An arginine on a loop of the target, restriction endonuclease subunit S from Actinomycetes, offers a binder both backbone hydrogen bonds and a long, charged side chain to lie against. Beside it are a strand and a hydrophobic patch.

Target sequence: MLKNRGGIRPYSGPVPSSAIAFGKGDILLSNIRPYLQKIWLADFEGGCSNDVLVLRARPGYDSEFIYFQLRRGKFFEYVMQDVTGVKMPRGRKEHILGYPMLVASVDVRRRICDQARGYAIEIKRLEERLAELSGKKLECVQDLL

Starting minibinder, 63 residues: MKYSPEFYLVLPPKEEKKLAKKILKKLKKKGKVKKFKIVKEGGITYLVTDDDGKIVYAIRLSN

All structures and binding effects here are computed predictions, and experiments might show something different.

At the start, binder Glu6, Tyr8 and Val10 pair backbone to backbone with target Arg58, Arg56 and Val54. Between them, binder Phe7 rests on target Leu55, Ile66, Leu97 and Met101, with binder Leu9 alongside. The binder's helix brings Leu19, Lys22 and Ile23 against target Glu94. Every change below is in the binder, and each variant is built from and compared with the best design so far.

The first variant changes glutamate 6 to methionine and isoleucine 55 to lysine, and it ranks higher. Met6 keeps the backbone bond and the packing against target Tyr61, Ile66 and Met101, and adds target Phe65 and Val103. A flexible, nonpolar chain probably suits this patch better than a carboxylate. Lys55 also reaches target Gly98, and the binder's N-terminus shifts toward target Pro100, Leu102 and Val103, so the credit cannot be divided. Both changes are carried forward.

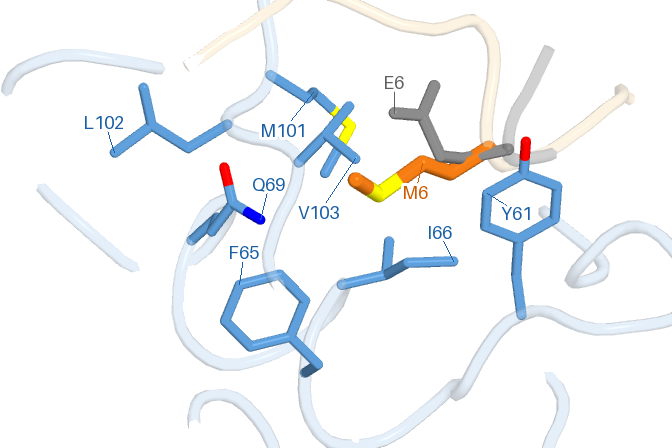
Glutamate 6 to methionine, with the old side chain gray, the new one orange and target residues, including Tyr61, Phe65 and Val103, blue. Only one of the repeated predictions is pictured each time, with dashes for its possible hydrogen bonds; some don't hold up in repeat predictions, and the text doesn't count them.

Changing phenylalanine 7 to tryptophan, isoleucine 23 to histidine and lysine 55 to serine ranks far lower. No reliable binding arrangement emerges. Tryptophan may be too large for the hydrophobic patch, and histidine may pack poorly against target Glu94.

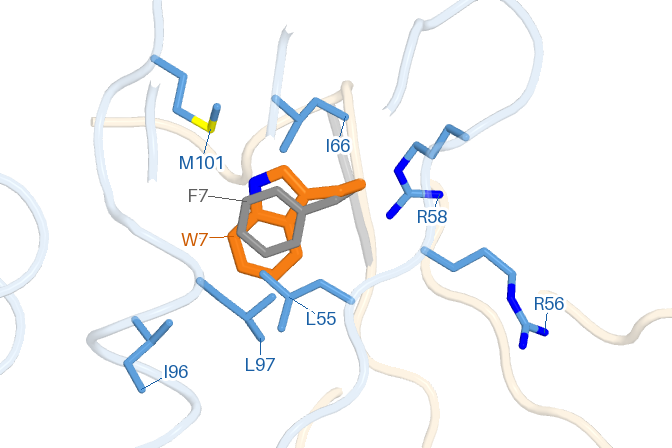
Phenylalanine 7 to tryptophan, near target Leu55, Ile66, Leu97 and Met101.

Lysine 2 to arginine, valine 10 to isoleucine and leucine 19 to lysine are together predicted to destabilize the complex greatly, leaving the binder's placement uncertain. The least conservative change replaces Leu19, which lies against target Lys93, Glu94 and Leu97, so lost nonpolar packing is a plausible cause.

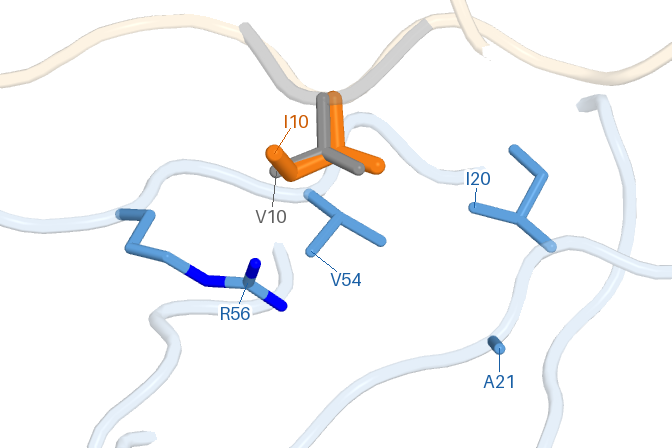
Valine 10 to isoleucine, near target Ile20, Val54 and Arg56.

With lysine 26 to methionine and lysine 55 to alanine, the ranking is about the same. Met26 settles against target Glu94, which the lysine only grazes, while Ala55 loses target Gly98. These effects may be small or may cancel, and neither change is kept.

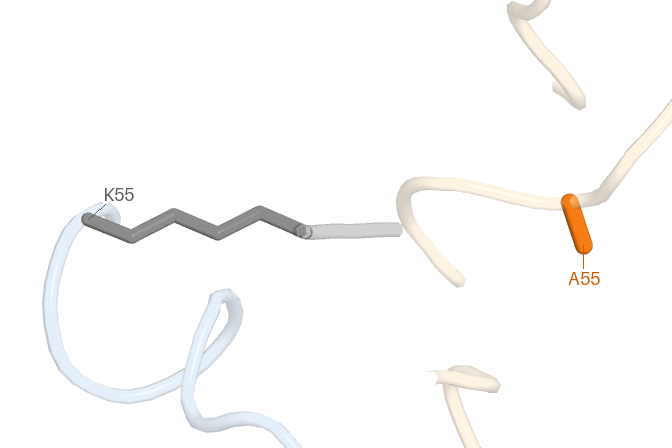
Lysine 55 to alanine, with the old binder overlaid on the new pose.

A variant with phenylalanine 7 to alanine, leucine 9 to histidine and arginine 60 to leucine ranks far lower and cannot be placed with confidence. Phe7 and Leu9 both cover target Leu55 and Leu97. Losing that cover probably outweighs any relief from removing a positive charge near target Arg56.

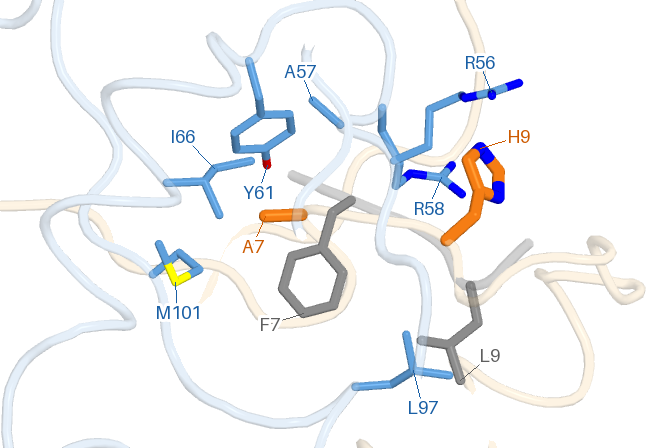
Phenylalanine 7 to alanine and leucine 9 to histidine, with target Ile66, Leu97 and Met101.

Methionine 6 to phenylalanine, paired with lysine 55 to isoleucine, is predicted to destabilize the complex. Position 6 loses target Phe65, position 55 loses target Gly98, and binder Lys2 gives up its backbone bond to target Val103. A rigid ring may fit the patch less well than methionine.

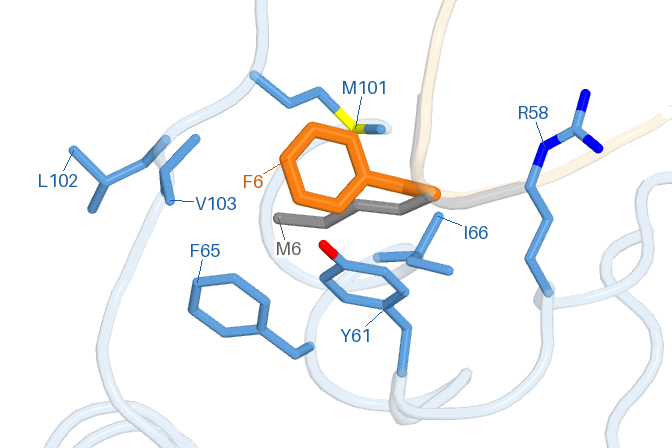
Methionine 6 to phenylalanine, near target Tyr61, Phe65 and Val103.

The design also ranks lower with valine 10 to proline, lysine 26 to arginine and arginine 60 to alanine. Proline still touches target Val54 and Arg56, but it has no amide hydrogen, and the backbone bond to Val54 disappears. That loss may outweigh Arg26's new salt bridge to target Asp82 and hydrogen bond to target His95.

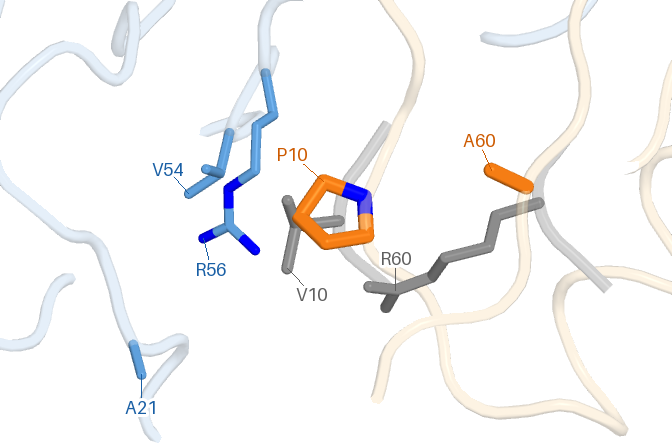
Valine 10 to proline and arginine 60 to alanine, with target Ala21, Val54 and Arg56.

Combining methionine 6 to phenylalanine with glutamate 15 to arginine lowers the ranking sharply. Phe6 again misses target Phe65, and the binder's N-terminus again loses contacts. Neither residue at helix position 15 steadily touches the target, so the contacts do not explain the size of the drop.

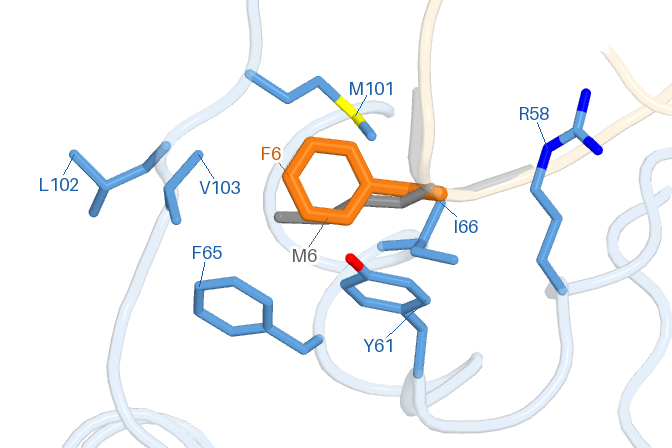
Methionine 6 to phenylalanine, near target Phe65, Ile66 and Met101.

Leucine 19 to glutamate with arginine 60 to methionine is predicted to be strongly destabilizing, and no dependable pose results. Glutamate would put a negative charge beside target Glu94 and remove nonpolar contact with target Leu97, although the change at 60 may contribute too.

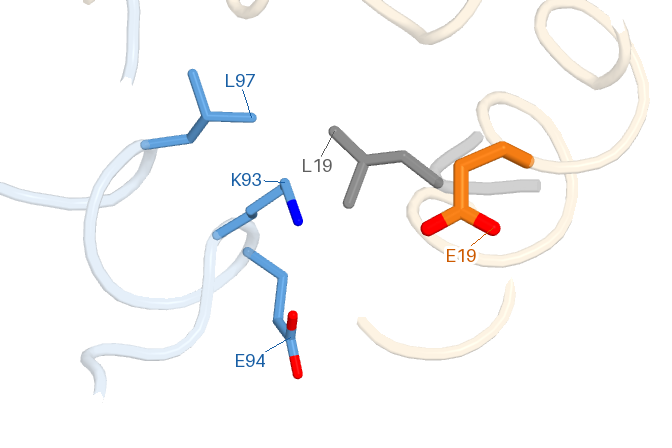
Leucine 19 to glutamate, overlaid on the earlier pose, with target Lys93, Glu94 and Leu97.

Next come glycine 42 to aspartate, tyrosine 46 to phenylalanine and valine 56 to serine, which are predicted to stabilize the complex. Asp42, in a loop, lies more fully against target Pro59, and its charge may suit neighbouring target Arg58. Phe46 keeps the ring contacts with both, while Ser56 only brushes target Leu97 and Gly98. Elsewhere, binder Ser4 gains a backbone bond to target Met101. No single change can be credited, and all three are carried forward.

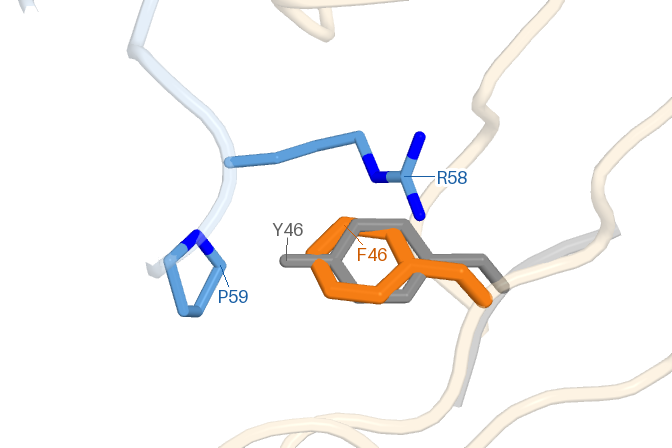
Tyrosine 46 to phenylalanine, beside target Arg58 and Pro59.

Changing tyrosine 3 to leucine and tyrosine 8 to aspartate ranks far lower, with no trustworthy placement. Tyr3 lies on target Pro100 and Leu102, and Tyr8 spans target Arg56, Ala57 and Arg58. Aspartate might seem a natural partner for the arginines, but it probably cannot replace the ring's broad packing surface.

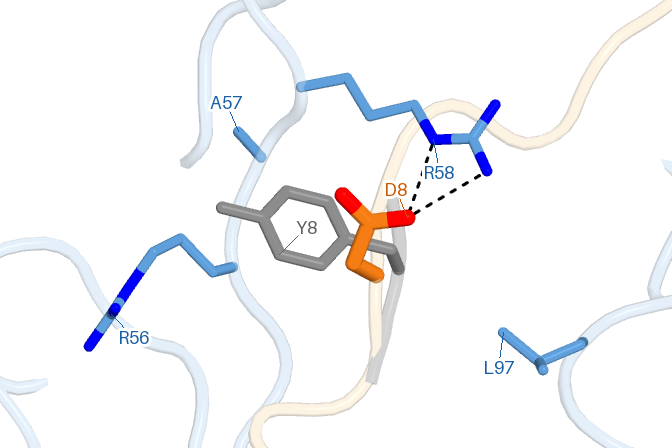
Tyrosine 8 to aspartate, near target Arg56, Ala57 and Arg58.

Leucine 9 to isoleucine, leucine 19 to lysine and glutamate 41 to methionine bring a large predicted destabilization. The pose is unresolved, but the old contacts suggest possible costs: altered branching against target Leu55, a charge against target Leu97, and loss of Glu41's salt bridge to target Arg58.

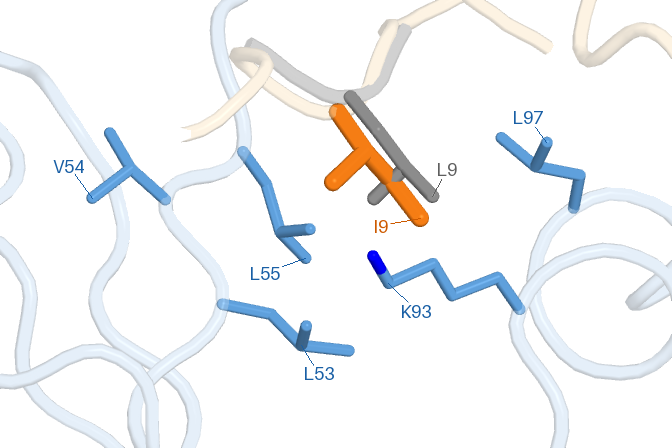
Leucine 9 to isoleucine, near target Leu55, Lys93 and Leu97.

The variant with phenylalanine 7 to glutamine, valine 10 to alanine and lysine 22 to methionine ranks far lower and finds no convincing fit. It puts a polar group at the hydrophobic patch, shrinks the side chain against target Val54 and removes the charge that pairs with target Glu94. Any of these could matter.

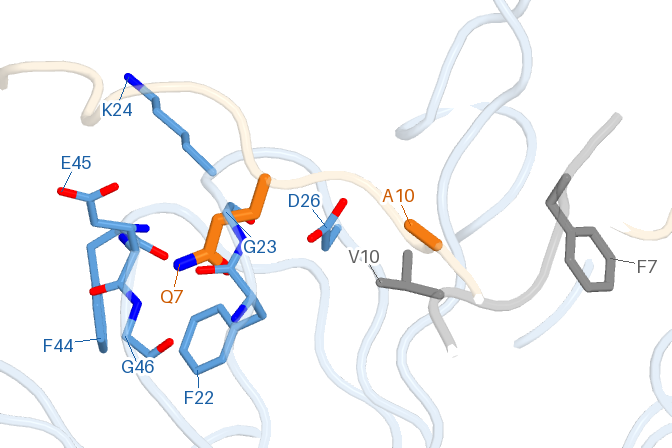
Phenylalanine 7 to glutamine and valine 10 to alanine, overlaid on the earlier pose, with target Phe22, Lys24 and Phe44.

Phenylalanine 7 to leucine with glutamate 41 to aspartate is predicted to destabilize the complex greatly. Asp41 preserves the salt bridge to target Arg58, whereas Leu7 keeps target Ile66 and Met101 but loses Leu55 and Leu97. This suggests that position 7 needs the ring's reach as well as its hydrophobicity.

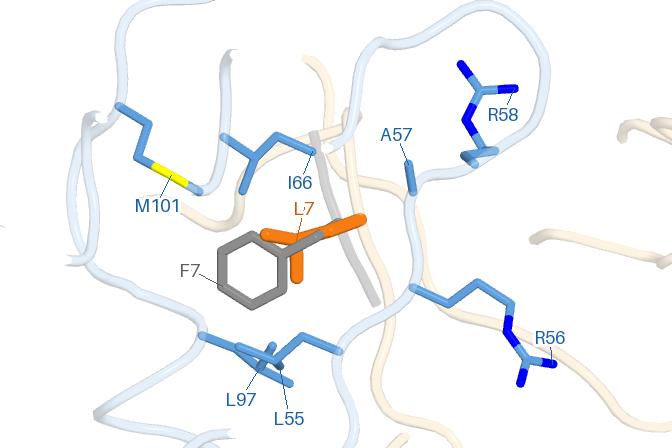
Phenylalanine 7 to leucine, near target Leu55, Ile66, Leu97 and Met101.

With proline 5 to glutamate and methionine 6 to isoleucine, the design ranks far lower. Position 5 loses its hydrogen bond to target Arg58, and Ile6 no longer reaches target Phe65 or Leu102. Binder Lys2 also releases target Val103. Proline's rigidity and methionine's length may both help to seat this loop.

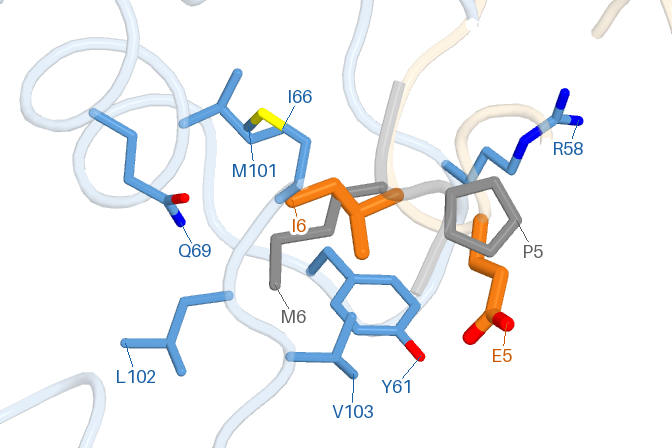
Proline 5 to glutamate and methionine 6 to isoleucine, near target Arg58, Tyr61 and Val103.

Lysine 22 to glutamate and alanine 58 to arginine together lower the ranking. Glu22 loses the salt bridge to target Glu94, and the binder's new Arg58 lies against the target's own Arg58. Repulsion between like charges is plausible at both places.

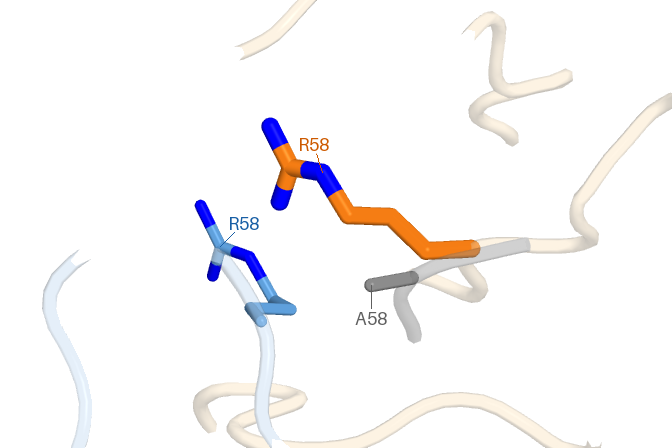
Binder alanine 58 to arginine, beside target Arg58.

Tyrosine 3 to valine with lysine 55 to aspartate leaves predicted stability about unchanged. Val3 keeps target Pro100 and trades target Leu102 for Met101, while Asp55 gives up only glancing contacts. Both positions appear fairly tolerant, but neither change is kept.

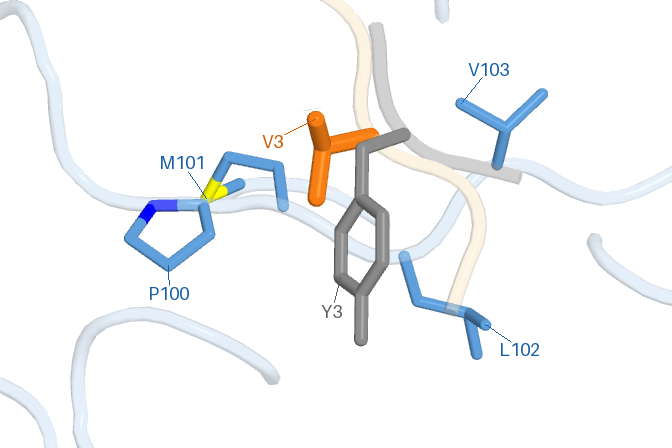
Tyrosine 3 to valine, near target Pro100, Met101 and Leu102.

A variant with serine 4 to proline and lysine 35 to serine ranks higher. Pro4 lies against target Tyr61 and Val103, giving up serine's hydrogen bonds to target Tyr61 and Met101. Binder Lys2 loses its hold on target Val103, and position 35 has no steady contact before or after. The contacts alone do not explain the gain, though proline may stiffen the loop in a useful shape. Both changes are kept.

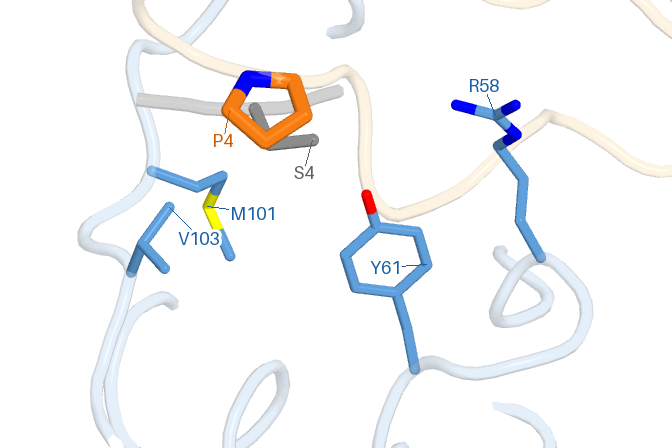
Serine 4 to proline, near target Tyr61, Met101 and Val103.

Changing lysine 2 to phenylalanine and lysine 26 to glutamine is predicted to destabilize the complex. Phe2 only skims target Val103, where lysine has no steady contact, and position 26 still just grazes target Glu94. Binder Lys55 and Ile59 lose packing on target Tyr78 and Leu97, but other contacts form, so the cause is unclear.

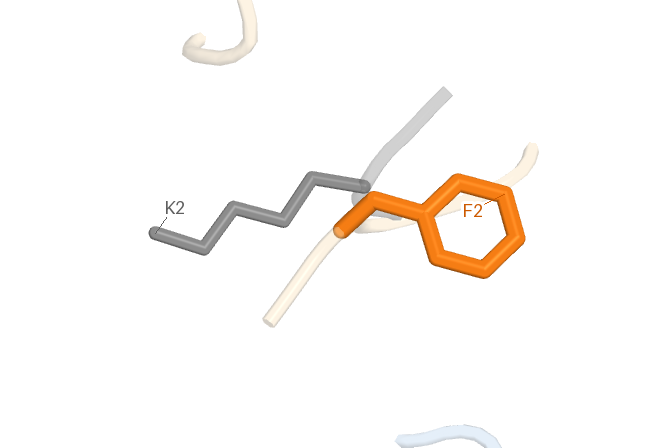
Lysine 2 to phenylalanine in the binder.

The best design overall ranks far higher than the start and has a confidently predicted interface. Its new residues are Pro4, Met6, Ser35, Asp42, Phe46, Lys55 and Ser56.

Final sequence: MKYPPMFYLVLPPKEEKKLAKKILKKLKKKGKVKSFKIVKEDGITFLVTDDDGKKSYAIRLSN

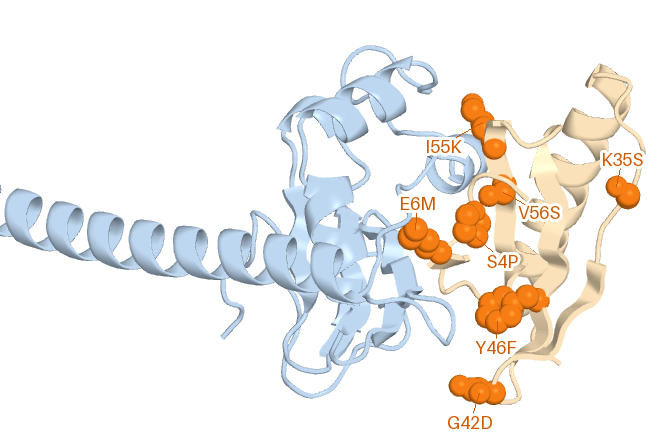
The final complex, with the target pale blue, the binder pale orange and side chains that differ from the start as orange spheres.

The predictions favor a binder whose positions 6, 8 and 10 pair with the backbone of target Arg58, Arg56 and Val54. Along that stretch, they favor flexible methionine at 6, phenylalanine at 7 and leucine at 9 over the hydrophobic patch, tyrosine at 8 across the arginines, and valine at 10, with prolines in the preceding loop. Around it, they favor nonpolar Leu19 against the target's helix, a ring at 46 beside target Pro59, and complementary charges: binder Lys22 for target Glu94 and binder Glu41 for target Arg58. Binder positions 3 and 55 allow more freedom.

Because the changes come in groups, the cautions are inferences. The predictions disfavor resizing Phe7 or making it polar, a ring or branch at 6, aspartate at 8, proline at 10, either charge at 19, and new like charges facing target Arg58 or Glu94.